# A nanobody against a VbhA antitoxin domain

The surface covered by this nanobody was a largely helical face of an antitoxin VbhA domain-containing protein from Sphingomonadaceae. Aromatic and small aliphatic side chains lay across its middle, with charged residues around the rim.

Target sequence: MNANTPFPAPRPAISAAERARREKAVSFARGSVRYEGGILTDEIERINARFIAGELTTEEFVSAVGASDTARLG

Starting nanobody: QVQLQESGGGLVQAGGSLRLSCAASGSISSFFFMGWYRQAPGKEREFVAGIHIIGGTLYADSVKGRFTISRDNAKNTVYLQMNSLKPEDTAVYYCAVNPEILTEEEFKSSRGAGYWGQGTQVTVSS

The predicted pose of the binder on its target:
């Protein structure tokens, strides 16, 4: 065990349907940000990918997004 | 459980502005989507505007350019700034939130809304 904050604990896999729903919702938000003249940061996109993959709960996702200094560039 | 408190409705002349607020409280404090719907007398409830946790927004075509949605995640509050109001905007406006993720289509349809406010009346006179 290292002394740093541990990575999130493993959790049951999400269904393929839930993964697709997460992907569609994230894609919508990405498109909306681009329409407004911005782009999501690399950090936010990494968090998005983990969420879509089922590695984060909704609450963990919201917390991680809130901890990021910027959600987008532009 | 979630309690939603809408405020900011009222009577305003055409061309005027109002700002709606909806504060969420209770045991659930994390919402992917927050948004606004409205229902005019004799009509079905319709989507007005929604905002995703990472800042993405969606507007009904009838309000684009006039209404602006925003959220304050620290206060669990969503806002709707309504400018250039028209008599056709007269309706009961409902706040809606969902702690679960929804697709764009689900949120627009209101079938996926997890929690609804009681509504606030907006009346726009000519």
């Amino acid at each position: 065990m290292n002394a740093n904050t541990p990575f999130p604990a493993p959790r049951p896999a999400i269904s393929a349907a839930e993964r697709a729903r997460r992907e569609k919702a994230v894609s919508f938000a990405r498109g909306s940000v681009r329409y407004e003249g911005g782009i999501l940061t690399d950090e936010i996109e990494r968090i998005n990918a983990r969420f879509i993959a089922g590695e984060l709960t909704t609450e963990e996702f919201v917390s991680a997004v809130g901890a990021s200094d910027t959600a987008r560039l532009g | 459980q979630v309690q939603l408190q809408e405020s900011g409705g009222g009577l305003v002349q055409a061309g005027g502005s109002l700002r709606l607020s909806c504060a969420a409280s209770g045991s659930i404090s994390s919402f992917f989507f927050m948004g606004w719907y409205r229902q005019a007398p004799g009509k079905e409830r319709e989507f007005v505007a929604g905002i995703h946790i990472i800042g993405g927004t969606l507007y009904a075509d009838s309000v684009k350019g006039r209404f602006t949605i925003s959220r304050d995640n620290a206060k669990n509050t969503v806002y709707l700034q309504m400018n250039s109001l028209k008599p056709e905007d007269t309706a009961v406006y409902y706040c809606a939130v969902n702690p679960e993720i929804l697709t764009e289509e689900e949120f627009k349809s209101s079938r996926g809304a997890g929690y609804w406010g009681q509504g606030t009346q907006v009346t726009v006179s000519s």

All structures and binding outcomes here came from prediction, and none from experiment. Residues are numbered sequentially along each chain, not by an antibody scheme. Every mutation was in the binder, and each trial was built on and compared with the template, the best design up to that point.

## Trial 1

F32L in CDR1 was combined with H52I, I53L and T57Q in CDR2. Binder F32 had rested on target F61, H52 on target A29, and I53 had grazed target F61 and V62. T57 had hydrogen-bonded to target S32 and E36.

With these introduced, predicted binding held steady, and the template was kept. L32 spread over target T58, F61 and V62, I52 moved to target F28, and L53 settled against target V62 and V65. Q57 lost the bond to target E36, which may have offset the added hydrophobic contact.

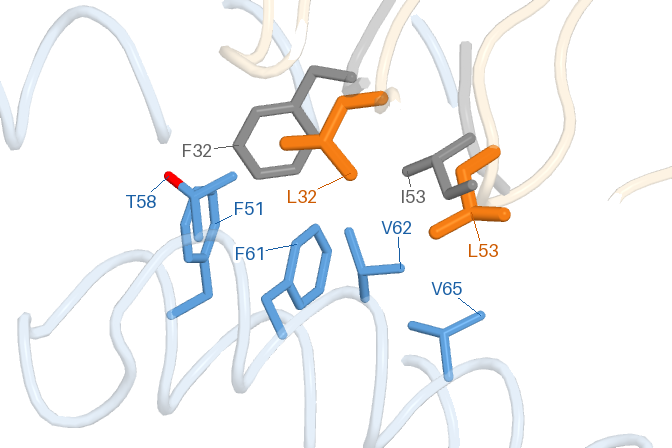
F32L and I53L near target F61, V62 and V65, with old side chains gray, new ones orange and target residues blue. Dashes in these pictures mark polar contacts in a single prediction; some don't hold up in repeat predictions, and the text doesn't count them.

## Trial 2

P99L and L102P exchanged proline and leucine in CDR3. Binder P99 had only brushed target T58, and L102 target R21 and A25.

The prediction placed the pair level with the template, which stayed. L99 found no lasting partner and P102 skimmed target A25 and F28, so marginal contacts apparently remained marginal.

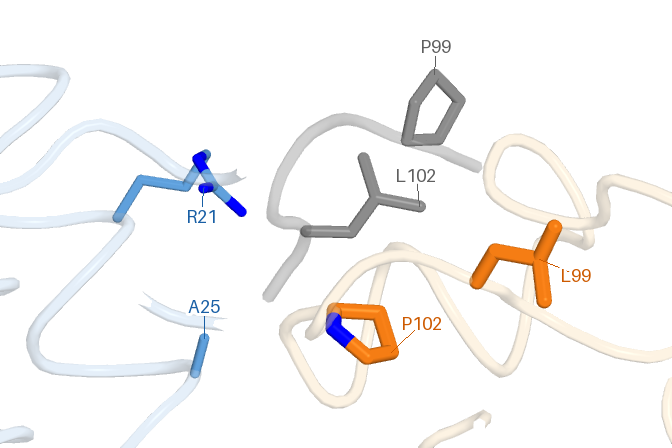
L102P and P99L with target R21 and A25.

## Trial 3

The mutations were F32Q, G55E, E104S and E106Q. Binder F32 and E104 had leaned on target F61 and F28 respectively, E106 had formed a salt bridge with target R21, and G55 had been free.

The outcome was a predicted loss of binding, and the set was dropped. No reliable complex emerged. Giving up an aromatic contact and a salt bridge together could explain that, though neither was tested alone.

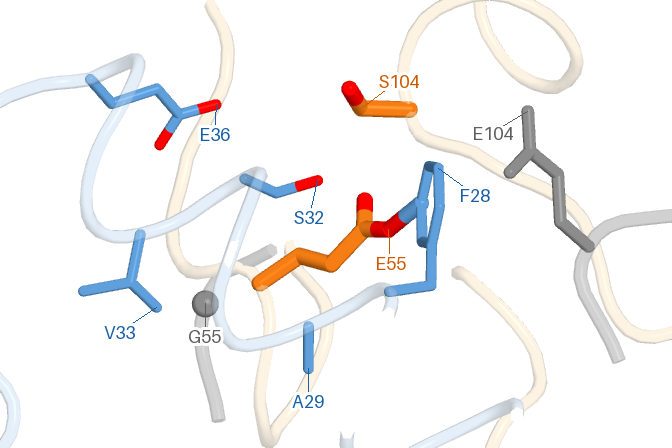
G55E and E104S with target F28, S32, V33 and E36.

## Trial 4

F33L changed a binder residue with no regular target partner. T57V removed the hydroxyl from a threonine bonded to target S32 and E36.

Introducing both left modelled binding about the same, and neither was kept. L33 stayed clear of the target. V57 retained the backbone bond to target S32 and traded the E36 hydrogen bond for simple contact, suggesting that the hydroxyl was dispensable in this pose.

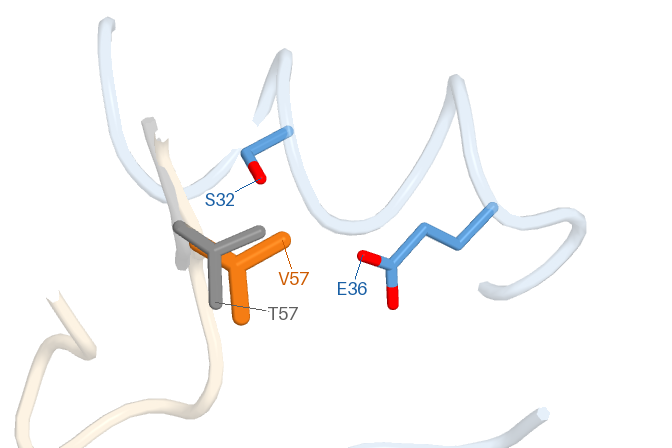
T57V beside target S32 and E36.

## Trial 5

F32Y added a hydroxyl to the binder ring lying on target F61. G55A added a methyl where there had been no stable contact.

This variant was predicted to stand level with the template and was set aside. Y32 only grazed target A25 and V62, and A55 target V33, E36 and R72. Both additions seemed tolerated without offering much.

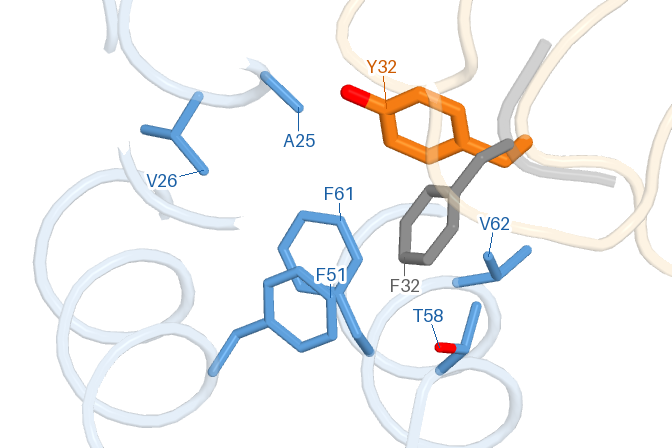
F32Y among target A25, F51, F61 and V62.

## Trial 6

F32Y came with P99L, I101P and G112F. Binder F32 had lain on target F61, P99 had brushed target T58, and G112 had been out of contact. I101 had touched target R22, A25 and F51, with a backbone hydrogen bond to R21.

The outcome was a large predicted gain, and all four entered the template. P101 nestled among target A25, F51 and F61, while Y32 bridged target A29 and F61. L99 made light contacts and F112 no steady ones. Elsewhere, binder E100 gained a salt bridge to target R21, and I54 reached target V33.

A compact, rigid proline may have suited that aromatic hollow and set up the neighbouring glutamate. F32Y and P99L had appeared in neutral trials, but nothing separated I101P from G112F or from a cooperative effect.

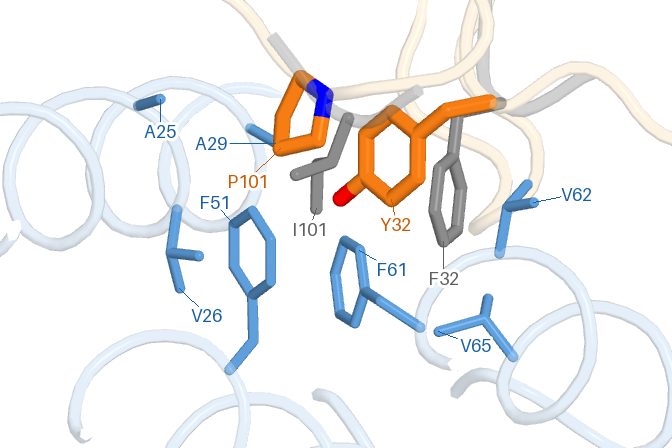
I101P and F32Y near target A25, A29, F51 and F61, with the old binder laid onto the new pose.

## Trial 7

F31I and E100W were tried next. Binder F31 had skimmed target V62, whereas E100 had paired with target R21 and hydrogen-bonded to target T58.

With them, expected binding became much looser, and the template stood. I31 had no steady contact, W100 merely grazed target T58 and V62, and binder P101 came off target A25. The likeliest cause was that tryptophan could not replace the carboxylate's polar bonds.

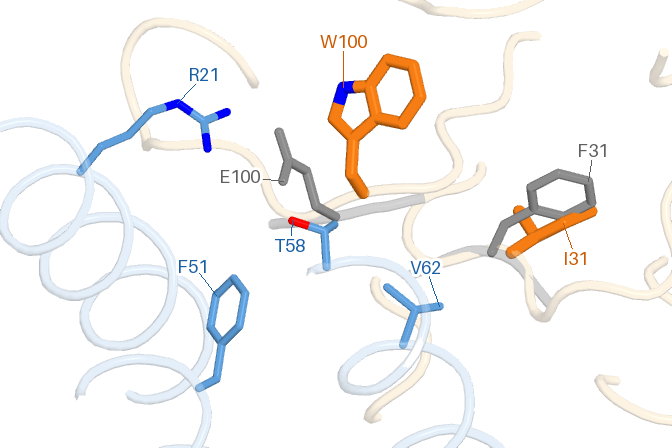
E100W and F31I with target R21, T58 and V62.

## Trial 8

This trial combined S30N, H52Y, L58F and P101S. Binder S30 had brushed target V62, H52 had met target A29, and L58 target F28 and S32. P101 had filled the hollow at target A25, F51 and F61.

The prediction put the variant below the template, so it was discarded. The binder shifted, with N30 on target V62 and both Y52 and F58 on target F28. S101 only grazed target R21, and I54 left target V33 and L40. Vacating those hydrophobic sites probably outweighed the new contacts.

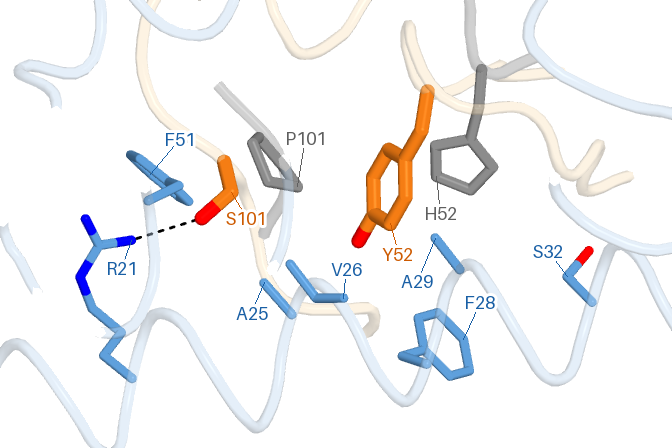
P101S and H52Y with target R21, A25, F28, A29 and F51.

## Trial 9

The mutations were Y32V, T57I, L58Y and E104Y. Binder Y32 had spanned target A29 and F61, T57 had bonded to target E36, and L58 and E104 had both touched target F28.

The result was a large predicted loss, with no trustworthy placement of the binder, and nothing was retained. Valine may have been too short at position 32, and two tyrosines may have crowded target F28.

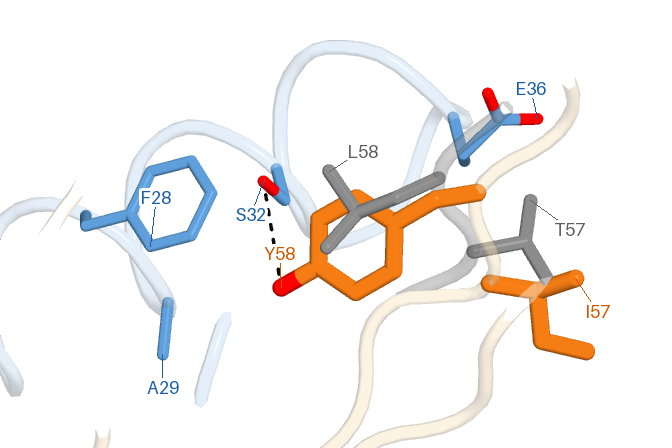
L58Y and T57I with target F28, S32 and E36.

## Trial 10

I53L was paired with L102P. Binder I53 had lightly touched target V65 and G66, and L102 target A25 and F28.

Introducing the pair gave tighter predicted binding, and it became the template. L53 lay against target V62 and V65, and P102 against target F28. Binder H52 also gained target F28, and L99 target E59. Both mutations had appeared in neutral trials, so their benefit may have depended on the interface formed in trial 6.

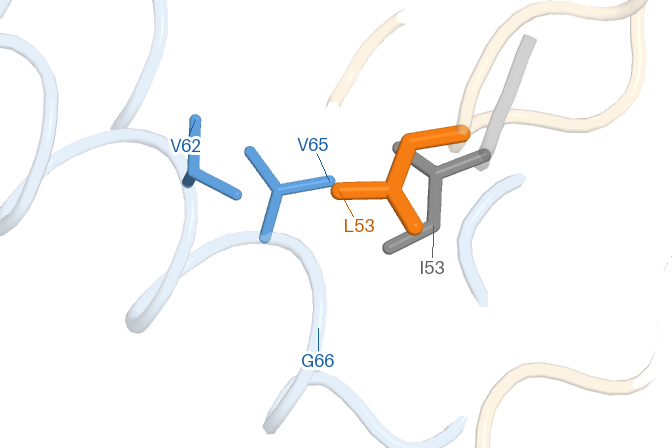
I53L beside target V62, V65 and G66.

## Trial 11

S30W, G56W, T103Y and E104I were made together. Binder S30 had grazed target V62, and G56 the patch around target V33 and E36. T103 had rested on target R21, K24 and A25, and E104 on target F28.

The computed ranking fell far below the template, which was retained. Every new side chain found a partner: W30 at target T58 and E59, W56 at V33 and A71, Y103 at K24, and I104 around F28. But the binder shifted, and its Y32 lost target A29, F61 and V62. Bulk at the rim seemed to have pried the centre loose.

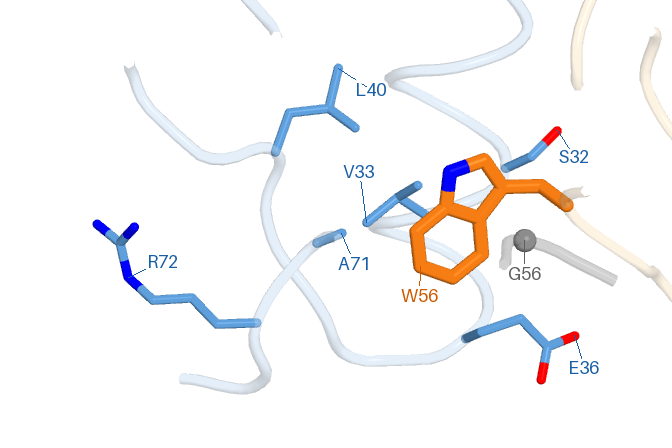
G56W near target V33, E36 and A71.

## Trial 12

This set comprised S30R, Y32D, L99Y and F107L. Binder S30 had skimmed target V62, and Y32 had covered target A29, F61 and V62. L99 had lain along target T58, E59 and V62, and F107 against target F28.

The outcome was a steep predicted loss without a credible pose, and the set was rejected. Aspartate at position 32 was the natural suspect, since burying charge against nonpolar side chains is costly.

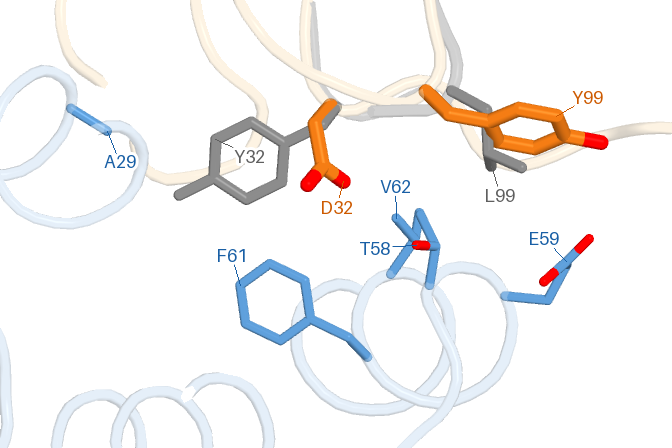
Y32D and L99Y near target A29, T58, E59, F61 and V62, with the variant laid onto the earlier pose.

## Trial 13

H52F was combined with F107L. Both binder residues had touched target F28, and H52 had also contacted target A29 and hydrogen-bonded to target S32.

With these in place, modelled binding tightened, and both were carried forward. F52 covered target F28, A29 and S32 without the hydrogen bond. L107 kept target F28, while binder P102 eased away from it. A less polar ring plausibly suited this patch, though the smaller leucine could equally have improved the fit.

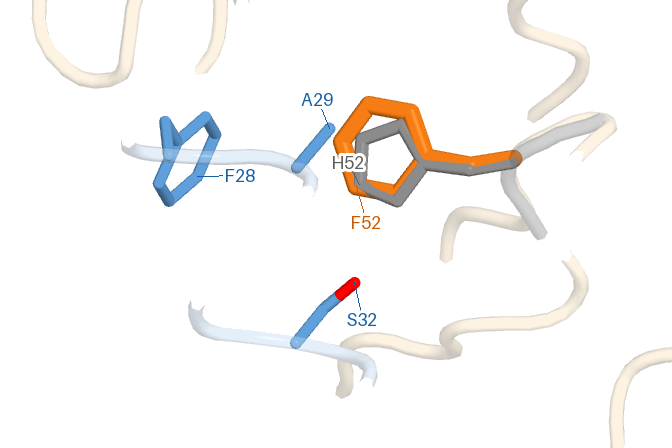
H52F against target F28, A29 and S32.

## Trial 14

The mutations were F31L, I54E, P101V and E106V. Binder F31 had brushed target V62, P101 had occupied its hollow, and E106 had paired with target R21. I54 had sat among target A29, V33, L40 and T70, with a backbone bond to T70.

The prediction placed this far below the template, which stayed. No dependable complex formed. A glutamate in the hydrophobic site of I54 was a likely cause, perhaps compounded by the missing proline and salt bridge.

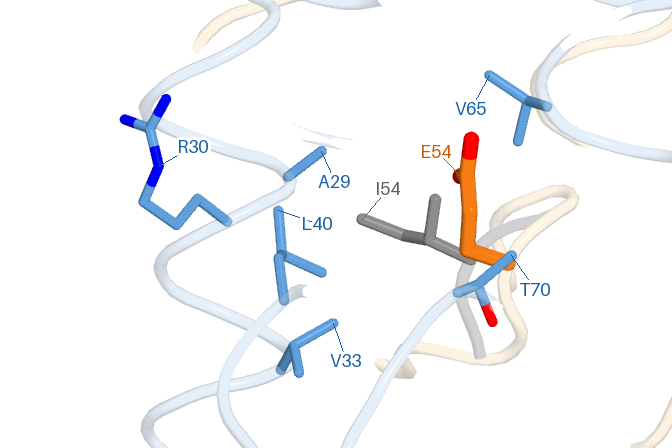
I54E among target A29, V33, L40 and T70, with the variant laid onto the earlier pose.

## Trial 15

F52K and T57K came with L99M and E104D. Binder F52 had covered target F28, A29 and S32, and T57 had bonded to target E36. L99 had lain along target T58, E59 and V62, and E104 on target F28.

The outcome was a large predicted loss, and none was kept. K52 only grazed target S32, and M99 target R21. D104 had no steady partner, nor did K57, despite the chance of pairing with target E36. Uncovering target F28 probably contributed.

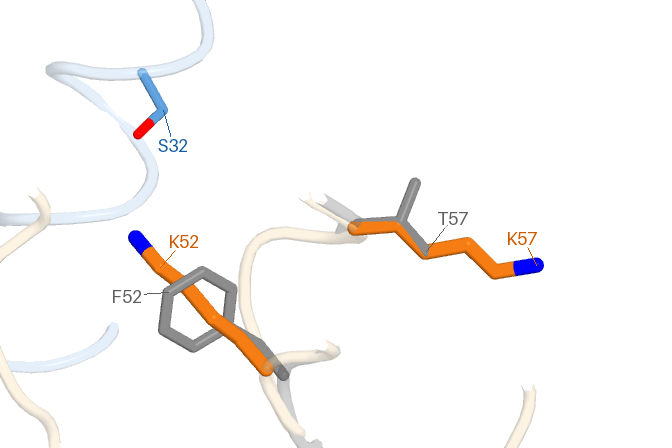
F52K and T57K with target S32, the old binder laid onto the new pose.

## Trial 16

This trial joined S30T, G55L, E100Q and P102Q. Binder S30, G55 and P102 had made only glancing contacts, with target V62, E36 and the A25–F28 patch respectively. E100 had bonded to target R21 and T58, though close to the like charge of target E18.

Introducing them gave much looser predicted binding and no convincing pose, so the template remained. Glutamine would have removed both the repulsion and the salt bridge, and the bridge may have mattered more. Leucine might also have been too large at position 55, where alanine had earlier been tolerated.

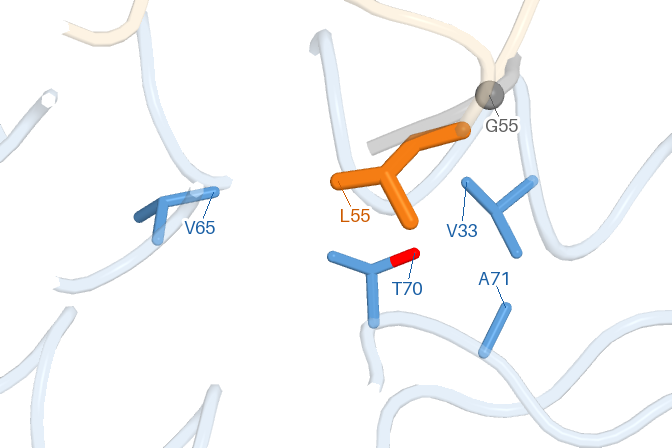
G55L near target V33, V65, T70 and A71, with the variant laid onto the earlier pose.

## Trial 17

L58F was paired with P101D. Binder L58 had touched target F28 and S32, and P101 target A25, F51 and F61.

The pair was predicted to fall far below the template and was dropped. The binder could not be placed reliably. Aspartate would put charge into an aromatic hollow, although L58F, also present in trial 8, could not be cleared of blame.

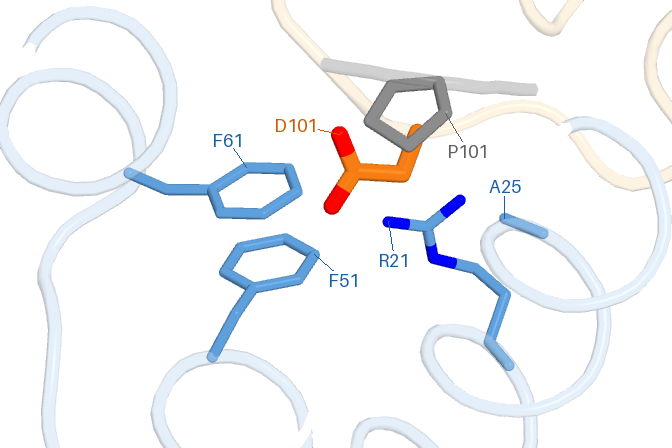
P101D near target R21, A25, F51 and F61, with the variant laid onto the earlier pose.

## The resulting design

The best design was that of trial 13, carrying F32Y, H52F, I53L, P99L, I101P, L102P, F107L and G112F. Its interface was modelled with confidence, and its predicted binding was far better than at the start.

Final nanobody: QVQLQESGGGLVQAGGSLRLSCAASGSISSFYFMGWYRQAPGKEREFVAGIFLIGGTLYADSVKGRFTISRDNAKNTVYLQMNSLKPEDTAVYYCAVNLEPPTEEELKSSRFAGYWGQGTQVTVSS

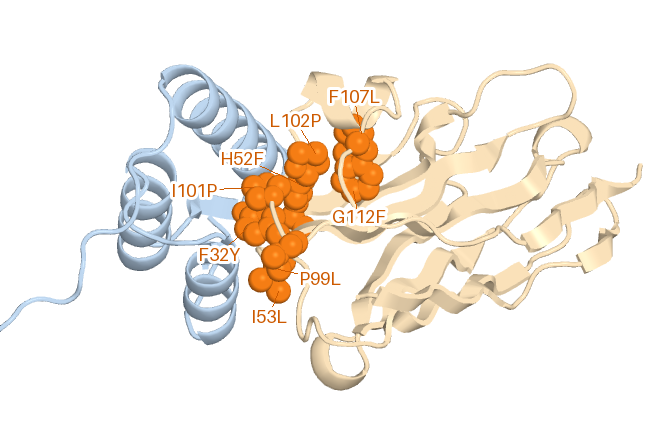
The final complex, with the target pale blue, the binder pale orange and the mutated side chains as orange spheres.

## What this target wants

The predictions favored a close, nonpolar fit across the centre. That meant proline at binder position 101 against target A25, F51 and F61, and tyrosine at 32 over target A29 and F61. Binder F52, L58 and L107 gathered around target F28. Aliphatic side chains did the rest, with binder L53 on target V65, I54 between target V33 and L40, and L99 beside target V62.

At the rim, they favored binder glutamates at 100 and 106 facing target R21, with T57 bonded to target E36. They disfavored variants with charge at binder positions 32, 52, 54 or 101, without those glutamates, or with several bulky additions at the edge. Because mutations always came in groups, these preferences remain inferences from the combinations tried.